The target was a syntaxin N-terminal domain-containing protein from Phytophthora.

Target sequence: MEEHEDADVWDSFEKSVAYLKEVASLYQSAFGTRTETQRDCPPATSKKSVTKAHLDEAHNQAQQALELLASNLLNASMTIVNSIEKQESEADRLKQKVSGIRKTIRDRQTSLDQQAIRQFYASHTVAQ

Starting binder: MKKKKKSKEEKKAKKIIIIADRAEELLDEAKKLKKKPKNKSGRDKLKKISEELIKLIKKTLKKL

Computed backbone of the complex, before any changes:
Amino acid sequence: MEEHEDADVWDSFEKSVAYLKEVASLYQSAFGTRTETQRDCPPATSKKSVTKAHLDEAHNQAQQALELLASNLLNASMTIVNSIEKQESEADRLKQKVSGIRKTIRDRQTSLDQQAIRQFYASHTVAQ
Amino acid sequence: MKKKKKSKEEKKAKKIIIIADRAEELLDEAKKLKKKPKNKSGRDKLKKISEELIKLIKKTLKKL
């Protein structure tokens, strides 16, 4: 059982999701400000302009975050889903084997009961 | 009716936000599955969201 490896995979996935959320927040701030500037006169108190450098940084962060998320997602989903499917498949195979054994036992018992009935009548008939 | 679309950067931002929301949904489903690992409905949902998310990430990476 590799519980520690599974926990490390999920921790990495959680961190990559959090990282992507931060990058999304950078984009929301940048484009929210840009959208408001298009429709509203900006207040004079605080202005954040979208620059080429800001957009280039956001694109670099987004590419890095998406690549990390994809790698961690593949590791996490493959590890957990495959392990659970393997356990479920083995449990289903065992249940089918038990059902087959129960059927075999029932069929044998029926055959033995019929044989005993025939032997009873055969010995009873021959005594005559 | 002709609506002017925002820049390509704004379209990329919307896709990244969608991916982040789907990734957070996937994380929530995975947390439920850790509590009940034999939940078959949860595993099927995890697989579907994972496949969709990988496709979205690949498409978005090509456009970045």

All structures and binding effects described here were predicted by computation rather than measured.

In the first round, predicted affinity after A20E stood about level with that of the starting design. The glutamate, in the binder's first helix, lay against the target's L20 and K21 as the alanine had, forming no salt bridge with the lysine. The starting design was kept.

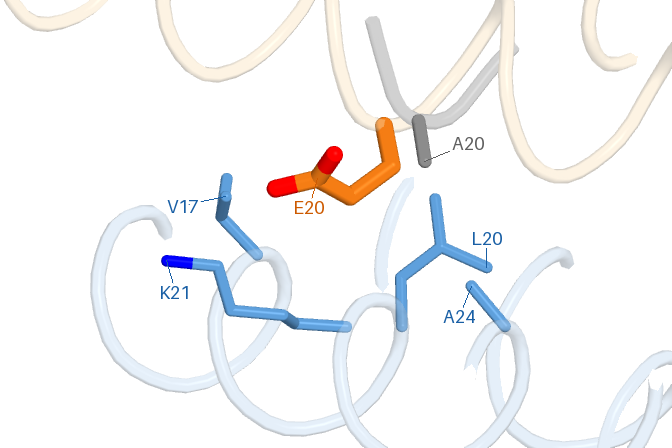
A20E beside target V17, L20, K21 and A24, with the old side chain gray, the new one orange and target residues blue. Throughout, dashed lines are the polar contacts of just the one model drawn; a bond that most other predictions lack is treated as absent in the text.

Had A20L/K34M been adopted, the target was expected to be held far more weakly. Binder A20 had rested on the target's L20 and K21, while K34 only grazed its W10. The variant could not be placed reliably, leaving the cause unresolved.

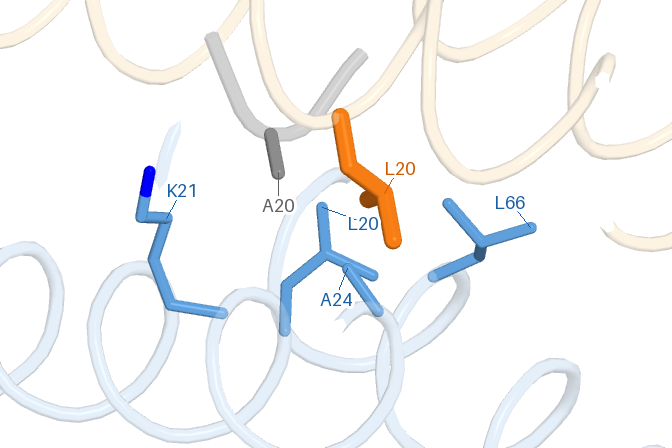
A20L laid onto the earlier pose, near target L20, K21, A24 and L66.

In silico, I17Y/A20F left affinity about unchanged. The tyrosine settled against the target's A24, and the phenylalanine reached its V17 as well as L20 and K21. However, binder E24 and K31 lost their salt bridges to target K21 and E14, perhaps cancelling the extra packing.

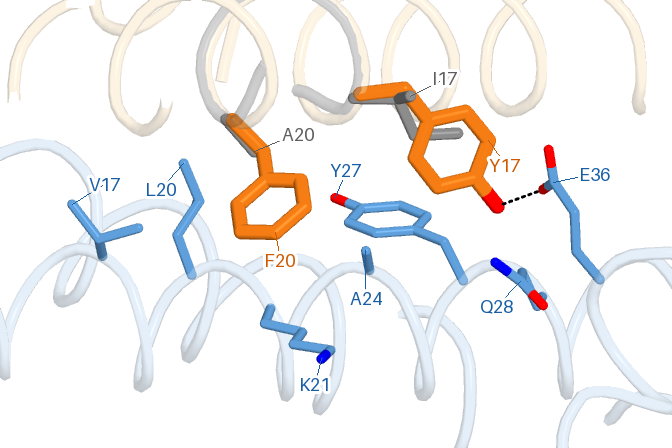
I17Y/A20F with the old binder laid onto the new pose, near target V17, L20, K21 and A24.

The computed binding call for E9D was essentially no change. Near the start of the first helix, the shorter acid still met the target's F31 but no longer its L55, so that extra reach seemed dispensable.

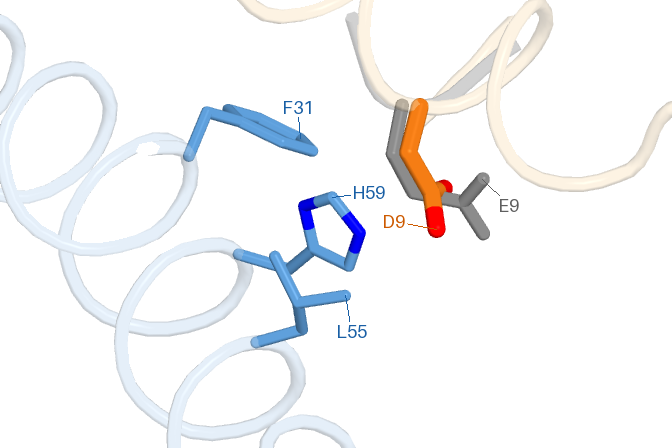
E9D beside target F31, L55 and H59.

Predicted affinity after A23L/L26Q stood below that of the starting design. Binder A23 had sat against the target's V17, and L26 against its F13 and L73. No reliable arrangement emerged, but crowding at the first site or a polar amide at the second could have disturbed this hydrophobic patch.

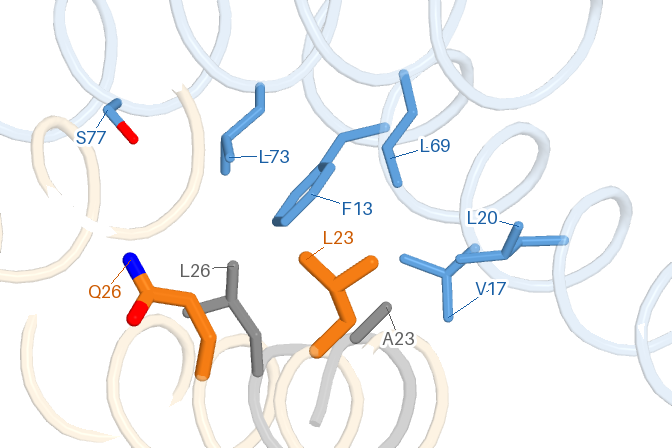
A23L/L26Q among target F13, V17, L20, L69 and L73.

With K47Y, the target was expected to be held about equally tightly. This second-helix lysine had lain on the target's V81 and paired with its E85, whereas the tyrosine merely brushed V81. The salt bridge apparently contributed little.

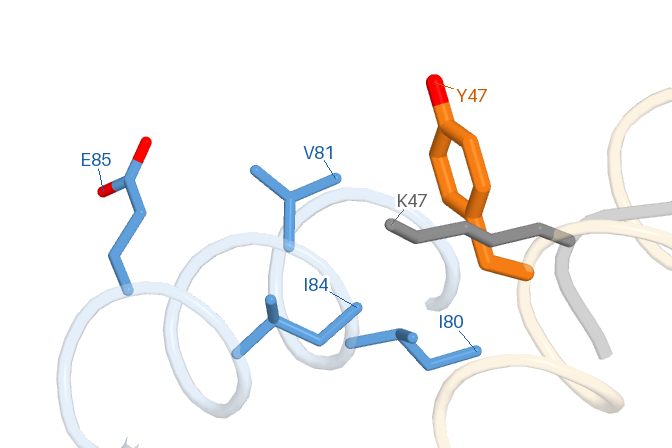
K47Y beside target I80, V81, I84 and E85.

In silico, S7T/E9D hardly altered affinity. The threonine, in the loop before the first helix, lost the serine's faint contact with target F31, and the aspartate this time retained target L55 instead of F31. The starting design remained the best so far.

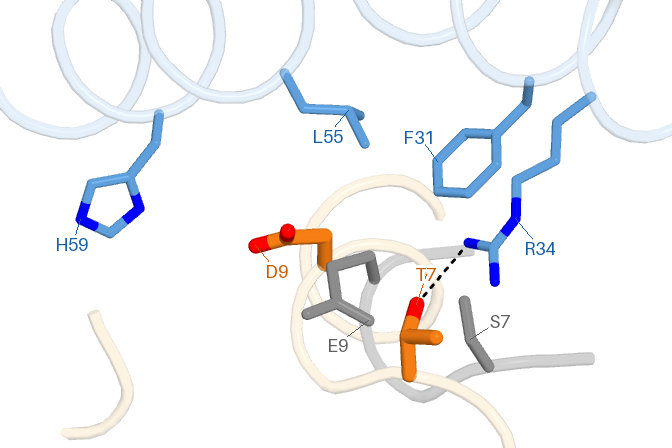
S7T/E9D near target F31, R34, L55 and H59.

The computed binding call for A20I/K38A was a gain. Isoleucine put more hydrophobic surface against the target's L20 and the aliphatic stem of K21, while A38, in the loop between the helices, came lightly against target Q87. Either could have helped, and the mixed results at position 20 argued against bulk alone as the explanation. Both substitutions were carried forward.

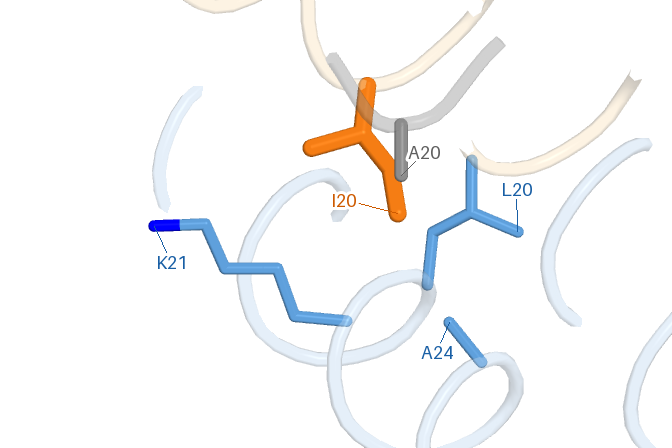
A20I against target L20, K21 and A24.

Predicted affinity after L27Q/P37A/L61I/L64W stood below that of the best design so far. The terminal tryptophan reached the target's Y27 and hydrogen-bonded to its H59 backbone. But binder Q27 lost target W10, A37 lost a faint contact with Q87, and I61 lost Q63, while binder T60 came off target L66. These scattered losses may have outweighed what the large ring added.

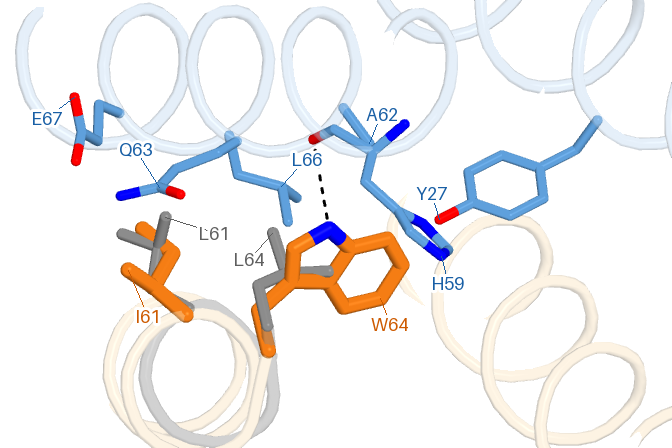
L61I/L64W near target Y27, H59, A62, Q63, L66 and E67.

Had I19K/R43F been adopted, the target was expected to be held far more weakly. Binder I19 had covered the target's L20 and L66, and R43 had lain along its I84. The variant had no dependable binding geometry. Placing a charge between leucines was a plausible cause, though the phenylalanine could not be excluded.

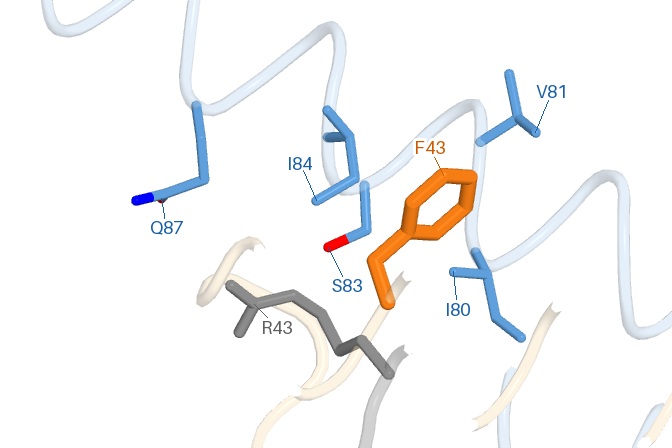
R43F near target I80, V81, S83, I84 and Q87.

In silico, K12R/K31R/R43K/S50M raised affinity. Binder R12 hydrogen-bonded to the target's H59, R31 formed a salt bridge with its E14, and K43 kept I84 while adding hydrogen bonds to S83 and Q87. On the second helix, M50 traded the serine's hydrogen bond to target S77 for packing across W10, L73, A76, S77 and I80, a largely nonpolar surface suited to a flexible methionine. The credit could not be divided, and all four were carried forward.

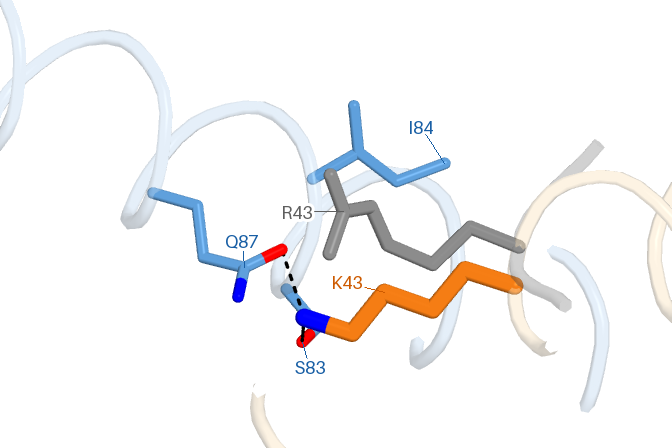
R43K beside target S83, I84 and Q87.

The computed binding call for M50L/L61D was a large loss, with no trustworthy placement of the binder. Leucine may have lacked the methionine's reach toward target W10 and I80. Aspartate, meanwhile, put a negative charge where binder L61 had met the target's L66 and acidic E67, probably a poor match for both.

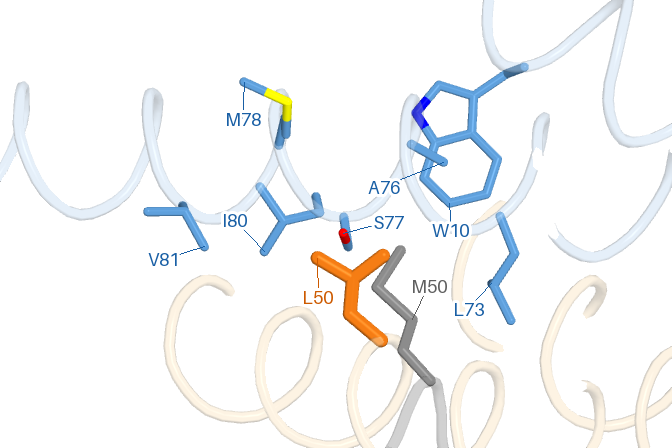
M50L laid onto the earlier pose, near target W10, L73, A76, S77 and I80.

Predicted affinity after A13G/I16M/T60V/L61P stood far below that of the best design so far. Binder G13 scarcely met the target's Y27, M16 exchanged target L20 for H59, and V60 exchanged L66 for Q63. P61 made backbone hydrogen bonds to target H59 and Q63 but gave up the leucine's packing. The binder shifted, pulling its I19 off target L20 and L66. Glycine and proline both tend to destabilize helices, which may have contributed.

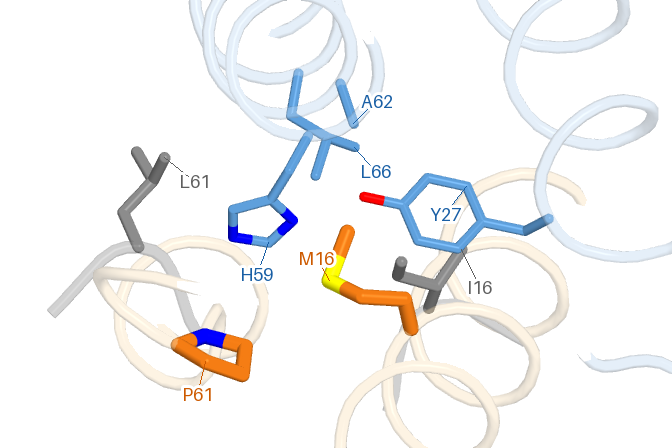
I16M/L61P with the old binder laid onto the new pose, near target Y27, H59, A62 and L66.

With I17Y alone, the target was expected to be held more weakly. The isoleucine had no steady partner, and the tyrosine again lay on the target's A24. The contacts did not explain the loss, nor why this substitution had been tolerated alongside A20F in the starting design.

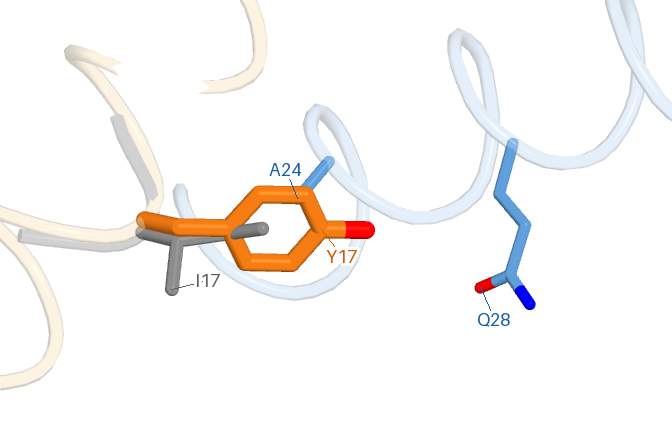
I17Y beside target A24 and Q28.

In silico, E9K lowered affinity sharply. The lysine rested on the target's F31 and L55 just as the glutamate had, so packing offered no explanation. Since aspartate had been tolerated, charge seemed the likelier cause, possibly through repulsion from the target's nearby R34.

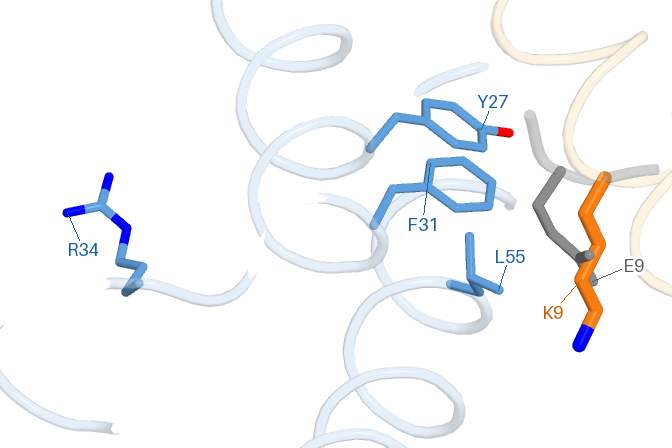
E9K near target Y27, F31, R34 and L55.

The computed binding call for L27A was a gain. The leucine had lain across the target's F13, E14 and V17, whereas the alanine met W10. Binder L26, A30 and L33 all gained contact with target I80, although I19 left target L66 and A23 left V17. A smaller side chain probably let this end of the first helix settle closer, which the earlier glutamine would not have allowed. L27A was carried forward.

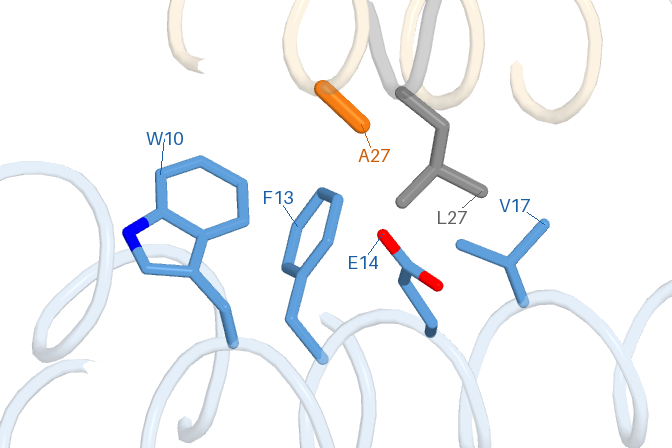
L27A beside target W10, F13, E14 and V17.

Predicted affinity after L61I/L64I stood far below that of the best design so far. Binder I61 again lost the target's Q63, and I64 only skimmed the surface where leucine had rested on A62 and Q63. The binder moved, parting its L26 from target I80 and A27 from W10. Branching close to the backbone may have fitted this end poorly, despite the unchanged hydrophobicity.

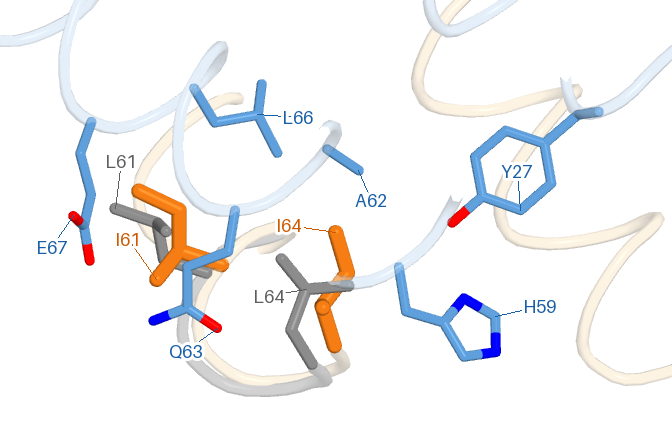
L61I/L64I near target H59, A62, Q63, L66 and E67.

Had E10I/I16V/L46M/L61F been adopted, the target was expected to be held more weakly. Binder M46 spread from the target's I80 onto W10, L73 and S77, and F61 exchanged target E67 for A62. But I10 lost target F31, the shorter V16 lost L20, and as the binder shifted, its I19 left L20 too. Uncovering that leucine may have cost more than the methionine added.

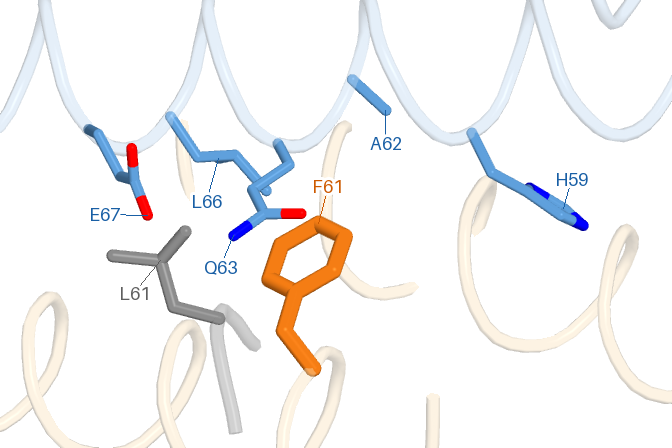
L61F near target H59, A62, Q63, L66 and E67.

The best design overall was the one reached with L27A. It carried K12R/A20I/L27A/K31R/K38A/R43K/S50M and had a confidently modelled interface, with predicted binding far better than at the start.

Final binder: MKKKKKSKEEKRAKKIIIIIDRAEELADEARKLKKKPANKSGKDKLKKIMEELIKLIKKTLKKL

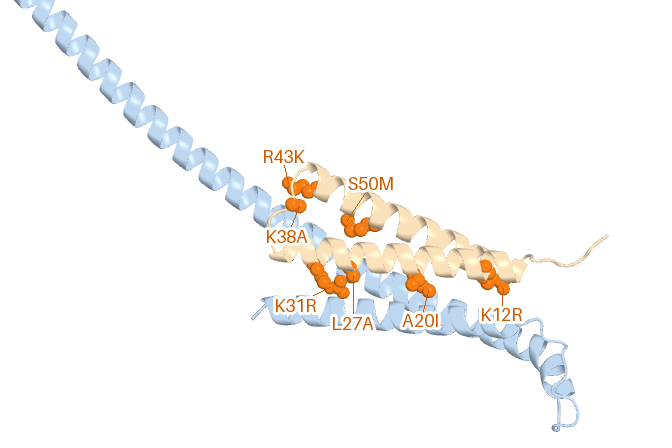
The final complex, with the target pale blue, the binder pale orange and side chains that differ from the start as orange spheres.

For this target, the predictions favored two helices covering a long hydrophobic strip. Aliphatic side chains at binder positions 16, 19 and 20 gathered around the target's L20, while binder L53, I57 and L61 covered target L73, L69 and L66. Binder L26, L33, L46 and M50 surrounded target I80. Alanines at 13, 23, 27 and 30 sat against the target's Y27, F13 and W10, with the clearest evidence for a small residue at 27.

Along the edges, the favored design had an acid at position 9 and salt bridges from binder E24, R31 and K43 to target K21, E14 and E88, although such pairs were not always needed. The predictions argued most directly against lysine at 9 and, in the improved binder, tyrosine at 17. From combined substitutions, they also discouraged polar or charged residues at 19 and 26, glycine or proline in the helices, and replacing the leucines at 61 and 64. Throughout, they favored keeping the whole strip seated over adding contacts at any one spot.